The binder, a 65-residue minibinder, covered a stretch of β-sheet and adjoining loops on a CpeT-like protein. This surface had a nonpolar center of isoleucine, valine, methionine and tryptophan side chains, bordered by several acidic residues.

Target sequence: MSSFEEALCGHYSNKSQAYSDPQKWPLIHIEWTEIKKGKILECRSWYEYEGRDKPYKHFRAKYKRIHDDIIECDTLDLKRNKKGCGFVFVRMDDGTWWGETNGPCIVNDINITALARFNGTDYWSFDNGRRLRSGAFVWGKEEKDGEFHFLKLPK

Starting binder sequence: MLSFEEPADLARMYRRLVARGPKPTPEAVQFIIEALQAVGFSRDEVAELFTMDDESFEREVEEKQ

Backbone model:
Amino acid sequence: MSSFEEALCGHYSNKSQAYSDPQKWPLIHIEWTEIKKGKILECRSWYEYEGRDKPYKHFRAKYKRIHDDIIECDTLDLKRNKKGCGFVFVRMDDGTWWGETNGPCIVNDINITALARFNGTDYWSFDNGRRLRSGAFVWGKEEKDGEFHFLKLPK
Amino acid sequence: MLSFEEPADLARMYRRLVARGPKPTPEAVQFIIEALQAVGFSRDEVAELFTMDDESFEREVEEKQ
């Protein structure tokens, strides 16, 4: 049974998903790295054609084990370093980790919804932004559109 | 304990987690139930949170704000 770190950390791409429906799914990469054991993670996300050195998302997060099956993870990005924008990850009985924000995550009047789940080979994520007051869709995917689906790449 | 912005946010997470296909481990469920009780949900309220309809759920959790 993989630890949280073993399940999360690695380099992922959604290449198969992007090739199957390229108008819907951009080809992107996610890299999770433990940069301080048991304490700090780093996440880097980039579009295939921009390359790893020009990520569209790059942040560090402090994490702690609240319980064997529950991890709290708080971003160190000042824009999102507030309650509501951190994650709680819960282990499911099939071995998958399931993560959600720990409250409404509001950044620049945008209400951000973000979900992630992973099992050590697959990584699924979903996120979008809506105007806080009107609820008007701004970016991302709606739940009916499905999740990004990444596979961990070989070392 | 779990660092949620409001007690209602923890309750919403719990409801979503138990409604999914795979369930949280029994140990995780117990921990979350205890966390809900620590922020003001009674044992009976916790037992009902994922079985009530959406309108009743939102009304119930608003009362904890």

At the outset, Met13 and Leu17 of the binder's first helix lay over the nonpolar center, and Phe31 of its second helix rested at one side. The binder's N-terminal segment and the loop between these helices supplied backbone hydrogen bonds. All structures and binding outcomes described here were computed, not measured. Each candidate was compared with the parent sequence, meaning the best design up to that point, and all changes were made in the binder.

## Candidate 1

D9M/T25P was computed to be strongly unfavorable. Binder Thr25 had hydrogen-bonded to target Asp69 and paired its backbone with that of target Arg91. Proline, which has neither a hydroxyl nor a backbone NH, kept neither bond. Binder Met9 reached target Glu72, Val88 and Asn102, while the binder moved and its Ser3 lost its hydrogen bonds. The broken loop bonds offered a plausible cause, although the changes were not tested separately.

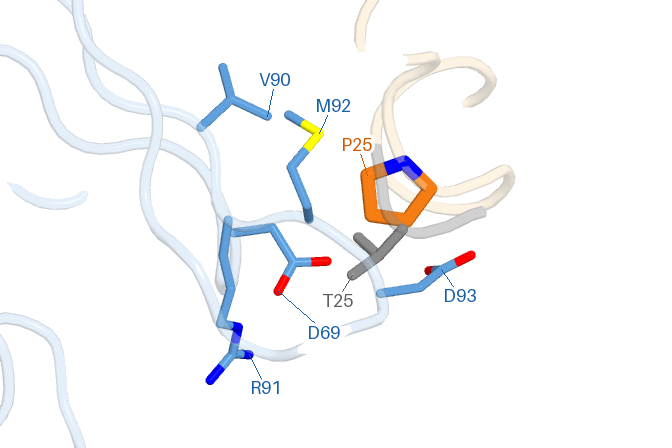
T25P near target Asp69, Arg91 and Met92, with the old side chain in gray, the new one in orange and target residues in blue. In every panel, a dashed line is a polar contact in that particular model; some don't hold up in repeat predictions, and the text doesn't count them.

## Candidate 2

F4Y/L17I was computed to be neutral, and the parent sequence was retained. Binder Tyr4 met target Val88 and Asn102 as phenylalanine had. Binder Ile17 kept target Val90 and Met92 but no longer reached Trp98, suggesting that similar side chains preserved enough of the nonpolar contact.

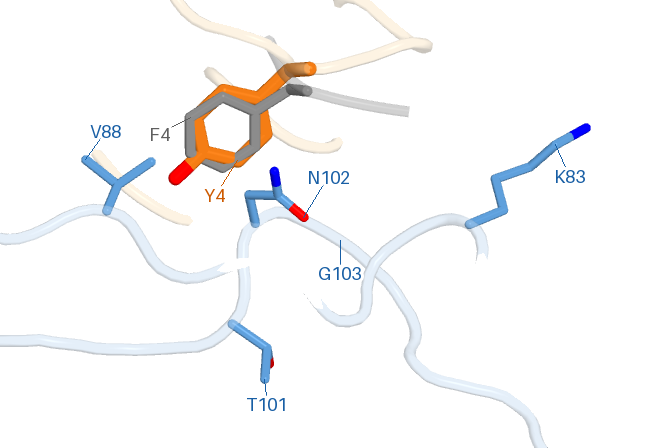
F4Y beside target Val88 and Asn102.

## Candidate 3

M1A made no appreciable computed difference and was not kept. Binder Met1 only grazed target Glu72, and alanine was similarly peripheral, so there was probably little to gain or lose.

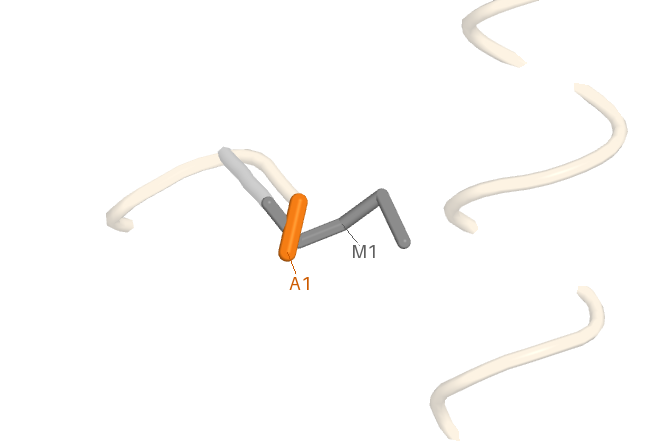
M1A, with no target residue near enough to be drawn.

## Candidate 4

The pair S3D/R16K was computed to be unfavorable. Binder Ser3 had hydrogen-bonded to target Glu72 and Asn102, whereas aspartate found no lasting partner, perhaps repelled by the glutamate. Binder Lys16 bonded to the backbone of target Thr101 but lacked arginine's salt bridge to target Glu100. The binder also changed position, and either loss could have contributed.

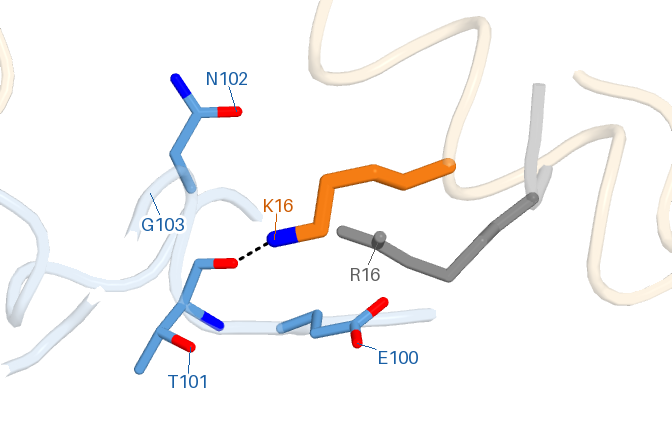
R16K beside target Glu100 and Thr101.

## Candidate 5

For P22W, the computed effect was unfavorable. Binder Pro22 had touched target Asp94, while tryptophan spread across target Met92, Trp98 and Arg117. The binder was displaced, and its Ser3 lost its hydrogen bonds to target Glu72. Accommodating a bulky ring in this loop may have cost more than the new contacts returned.

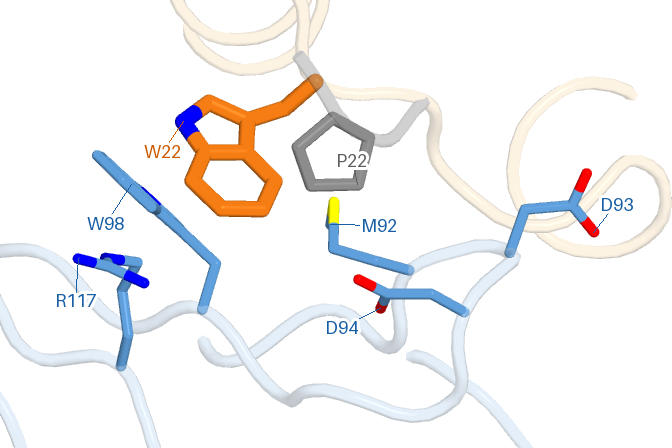
P22W among target Met92, Asp94, Trp98 and Arg117.

## Candidate 6

F31W was computed to be unfavorable. Both rings lay against target Ile66, His67 and Ile70, so the contacts did not explain the result. The larger indole may simply have fitted this patch less well.

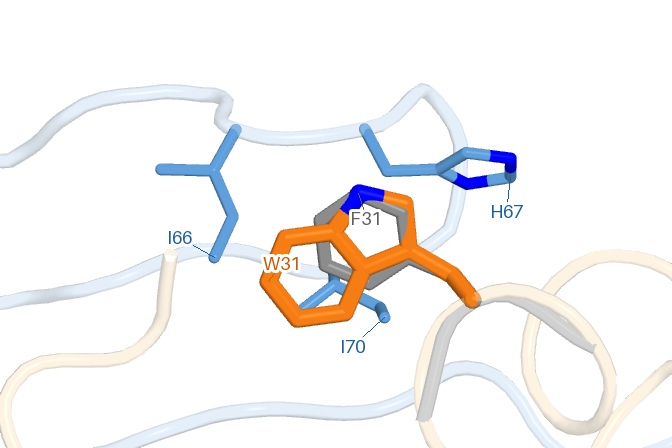
F31W against target Ile66, His67 and Ile70.

## Candidate 7

Together, P24K/F31K were computed to be strongly unfavorable. The binder could no longer be placed reliably on the target. In the parent sequence, binder Pro24 had covered target Met92, and binder Phe31 the patch around target Ile70. Burying a charge at either nonpolar site would be costly, but the individual effects were not resolved.

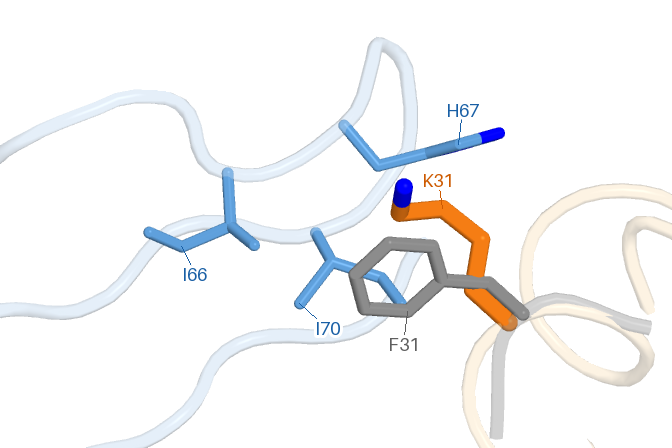
F31K overlaid on the parent pose, near target Ile66, His67 and Ile70.

## Candidate 8

R20Y gave an unfavorable computed result. Tyrosine stayed against target Trp98, as arginine had, but binder Phe4 lost target Val88 and Asn102, and binder Lys23 lost a backbone hydrogen bond to target Asp93. Removing a positive charge near target Glu100 may also have mattered.

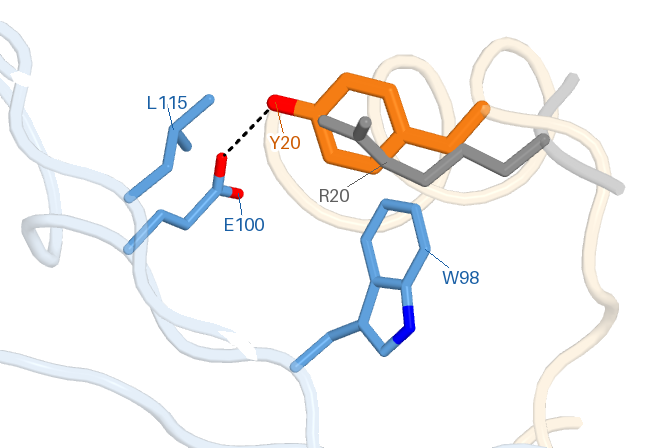
R20Y beside target Trp98, Glu100 and Leu115.

## Candidate 9

P22G was computed to be favorable and entered the parent sequence. Glycine gave up proline's contact with target Asp94 and only brushed target Met92 and Trp98. The binder settled differently, gaining backbone hydrogen bonds from its Leu2 to target Asp74 and from its Phe4 to target Glu72, while its Ser3 lost some bonding. Considered alongside P22W, this suggested that a small, flexible residue let the rest of the binder seat better.

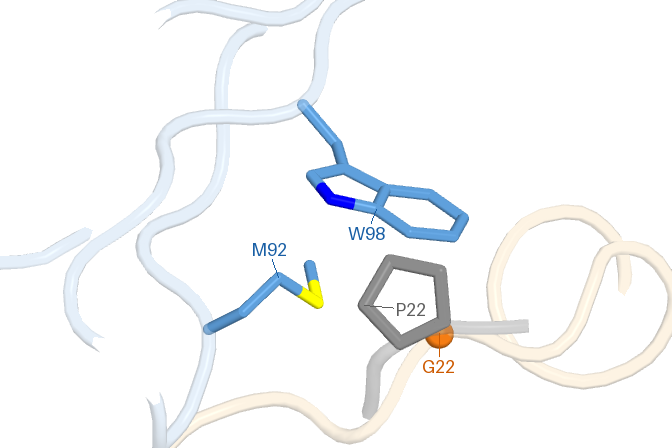
P22G near target Met92 and Trp98, with the earlier binder overlaid on the new pose.

## Candidate 10

R20V/P24K was computed to be highly unfavorable, and no dependable binding arrangement emerged. In the new parent sequence, binder Arg20 lay along target Trp98 and Leu115 and formed a salt bridge with Glu100, while binder Pro24 covered target Val90 and Met92. Valine lacks arginine's reach and charge, and lysine is poorly suited to a nonpolar seat. Both candidates containing P24K fared badly, but that change was never made alone.

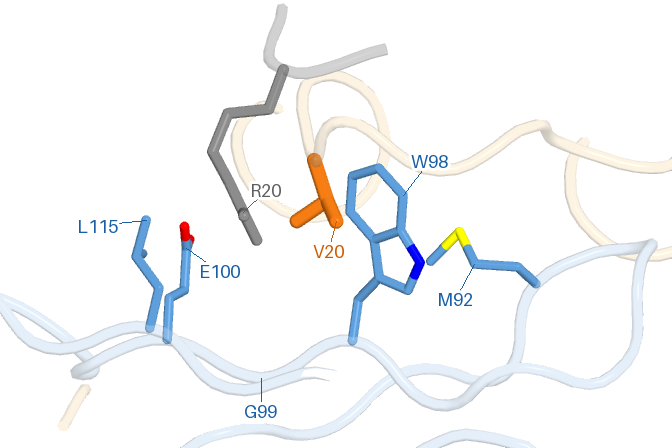
R20V superimposed on the parent pose, near target Trp98, Glu100 and Leu115.

## Candidate 11

K23R was neutral in the calculation and was not adopted. Arginine added some contact with target Asp93 and preserved the main-chain hydrogen bond to it, an interaction that needs no particular side chain.

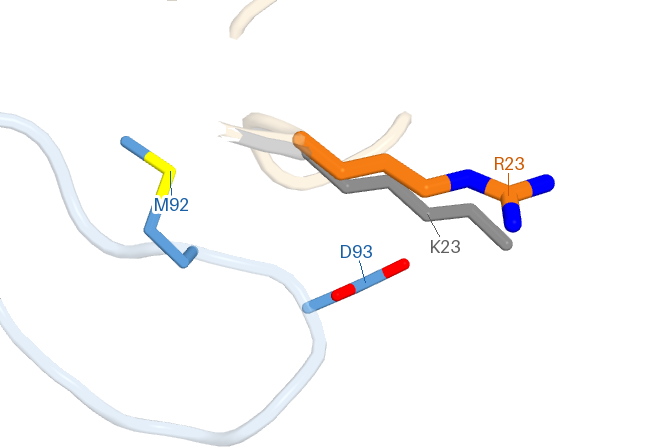
K23R beside target Met92 and Asp93.

## Candidate 12

With L17F, predicted binding was essentially unchanged, and leucine stayed. The ring kept target Val90, Met92 and Trp98 and extended to Gly99 and Glu100, but binder Arg20 lost contact with target Trp98. The gain and the loss may have offset each other.

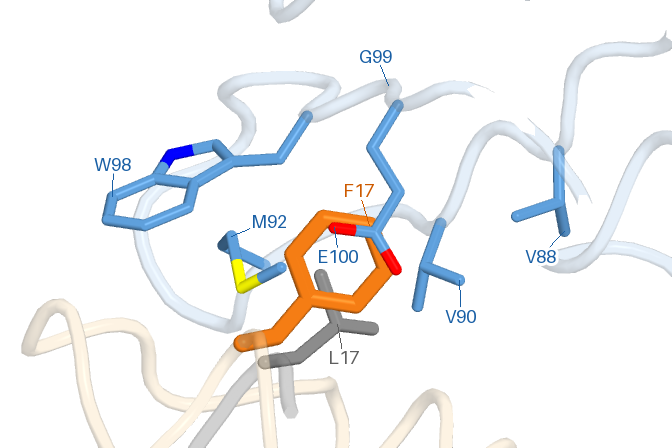
L17F among target Val90, Met92, Trp98, Gly99 and Glu100.

## Candidate 13

F4H was computed to be neither favorable nor unfavorable and was set aside. Histidine retained the backbone hydrogen bond to target Glu72 and the contacts with Val88 and Asn102. Contact with target Ile66 disappeared, as did the bond from binder Leu2 to target Asp74, so neither appeared essential.

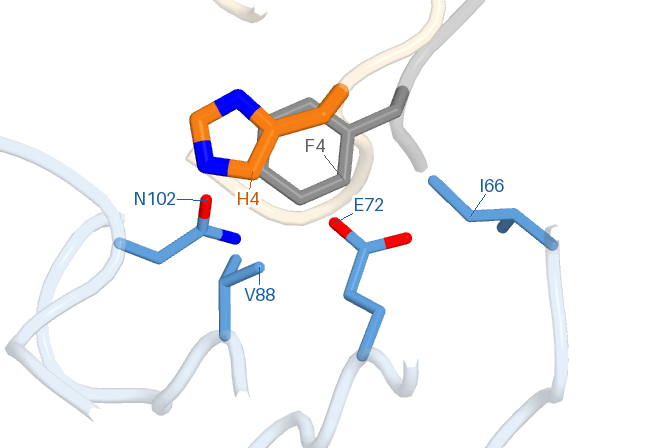
F4H near target Ile66, Glu72, Val88 and Asn102.

## Candidate 14

The computed effect of L2I/E27R was neutral, leaving the parent sequence in place. Binder Arg27 replaced a like-charge approach to target Asp69 with salt bridges to target Asp68 and Asp69. Binder Ile2 kept its backbone bond to target Asp74 but made less side-chain contact. Salt bridges exposed to water often yield little, though the two changes might also have canceled.

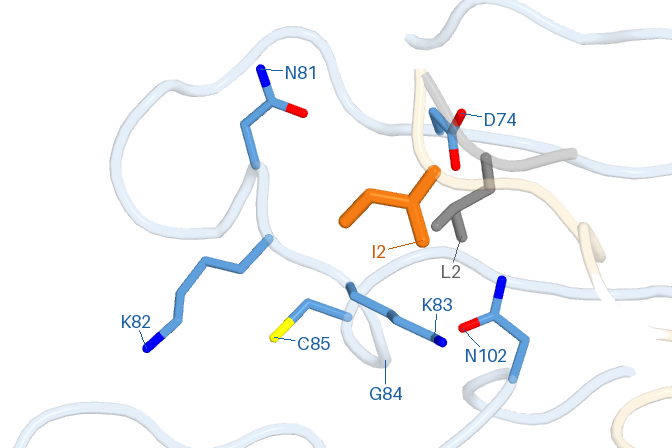
L2I beside target Asp74, Lys82 and Lys83.

## Candidate 15

K23F was computed to be neutral and was not carried forward. The main-chain bond to target Asp93 persisted, although binder Leu2 lost its bond to target Asp74. The similar results for lysine, arginine and phenylalanine implied that binder position 23 acted mainly through its backbone.

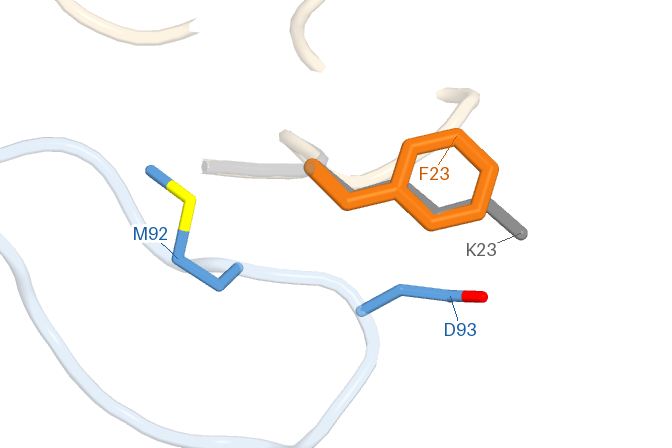
K23F next to target Met92 and Asp93.

## Candidate 16

S3A/F31M came out unfavorable in the calculation. Binder Ala3 lost the backbone hydrogen bond to target Glu72, and binder Met31 kept target His67 and Ile70 but not Ile66. A flexible chain may have covered this patch less well than a phenyl ring, although the effect could not be separated from that of S3A.

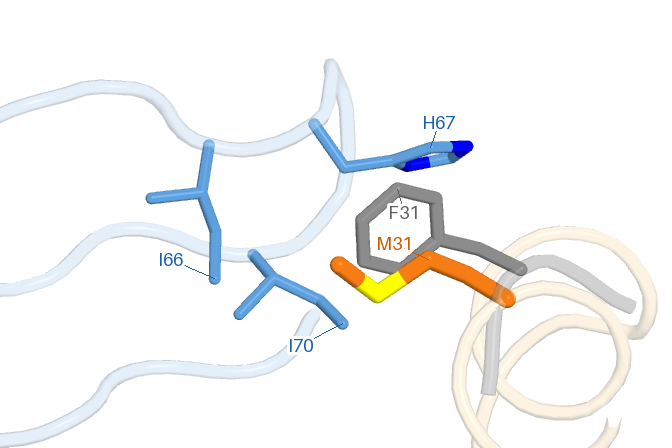
F31M against target Ile66, His67 and Ile70.

## Candidate 17

F4K/T25S was computed to be favorable, and both changes joined P22G in the parent sequence. Binder Lys4 made no persistent contact, giving up those of phenylalanine with target Ile66, Glu72, Val88 and Asn102. Binder Ser25 made less surface contact than threonine but preserved the hydrogen bond to target Asp69 and the backbone pairing with target Arg91. Elsewhere, binder Met13 gained target Ile70, while binder Leu2 lost target Asp74 and binder Pro24 lost target Val90. These mostly reduced contacts did not readily explain the gain, and neither change could be credited alone.

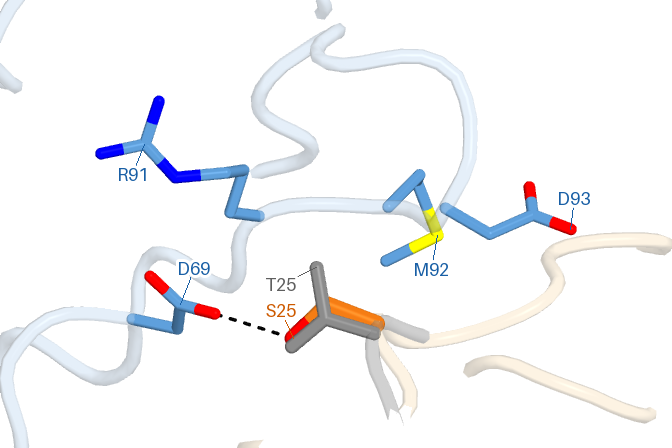
T25S beside target Asp69, Arg91 and Met92.

## Candidate 18

For S3Y/R20K, the computed outcome was unfavorable. Binder Tyr3 reached target Lys82 from a position that had become disengaged. Binder Lys20 kept target Leu115 but lost Trp98 and the salt bridge to Glu100, and binder Met13 parted from target Ile70. Lysine lacks the flat guanidinium group that lets arginine lie on a ring while pairing with a carboxylate, a possible explanation that did not exclude a role for S3Y.

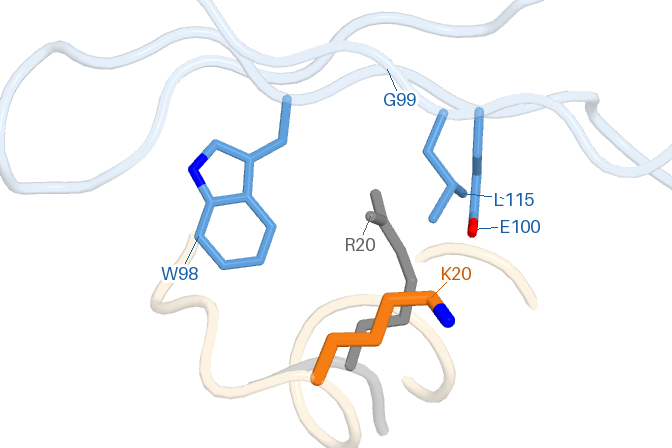
R20K near target Trp98, Glu100 and Leu115.

## Candidate 19

L2S/G21Y was computed to be strongly unfavorable. Binder Leu2 had contacted target Glu72 and Val88 and formed a backbone bond to the former, none of which serine maintained. Binder Tyr21 lay against target Trp98 and hydrogen-bonded to Glu143, while binder Arg20 left target Glu100 and Leu115 to pair with Glu143. Release of the N-terminus, diversion of the arginine or both could have been responsible.

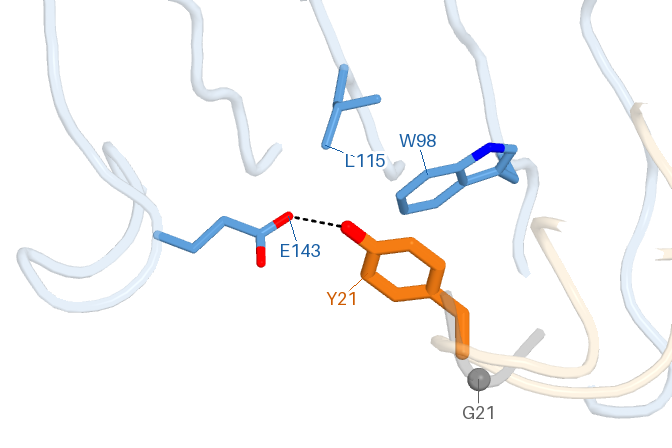
G21Y near target Trp98, Leu115 and Glu143.

## Final design and target preferences

The best design overall was candidate 17, which carried F4K/P22G/T25S. It was computed to be far more favorable than the starting binder, and its interface was predicted with confidence.

Final binder sequence: MLSKEEPADLARMYRRLVARGGKPSPEAVQFIIEALQAVGFSRDEVAELFTMDDESFEREVEEKQ

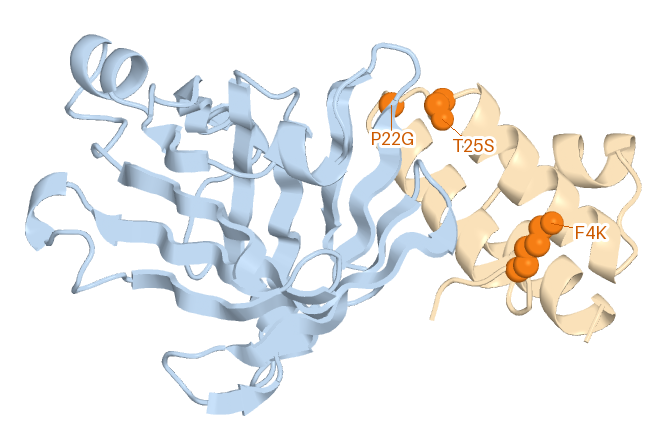
The final complex, with the target in pale blue, the binder in pale orange and the side chains that differ from the start as orange spheres.

The predictions favored nonpolar coverage of the target's sheet. Binder Met13 and Leu17 together covered target Ile70, Val88, Val90 and Trp98, with isoleucine or phenylalanine tolerated at position 17. Binder Leu2 lay on target Val88, binder Pro24 on target Met92, and binder Ala28 and Phe31 around target Ile70. Phenylalanine fared best of the residues tried at position 31.

At the acidic border, the predictions favored arginine at binder positions 16 and 20, both paired with target Glu100. In the binder's loop they favored glycine at 22 and a small hydroxyl-bearing residue at 25 to bond with target Asp69, with the backbone at 23 and 25 free to pair with target Asp93 and Arg91. Binder positions 1, 4, 23 and 27 accepted other side chains.

The clearest changes to avoid, each disfavored alone, were tryptophan at binder position 22 or 31 and tyrosine at 20. On the less direct evidence of paired changes, the predictions also argued against lysine at the nonpolar positions 24 and 31, proline at 25, replacement of either interface arginine, and serine at 2 combined with tyrosine at 21.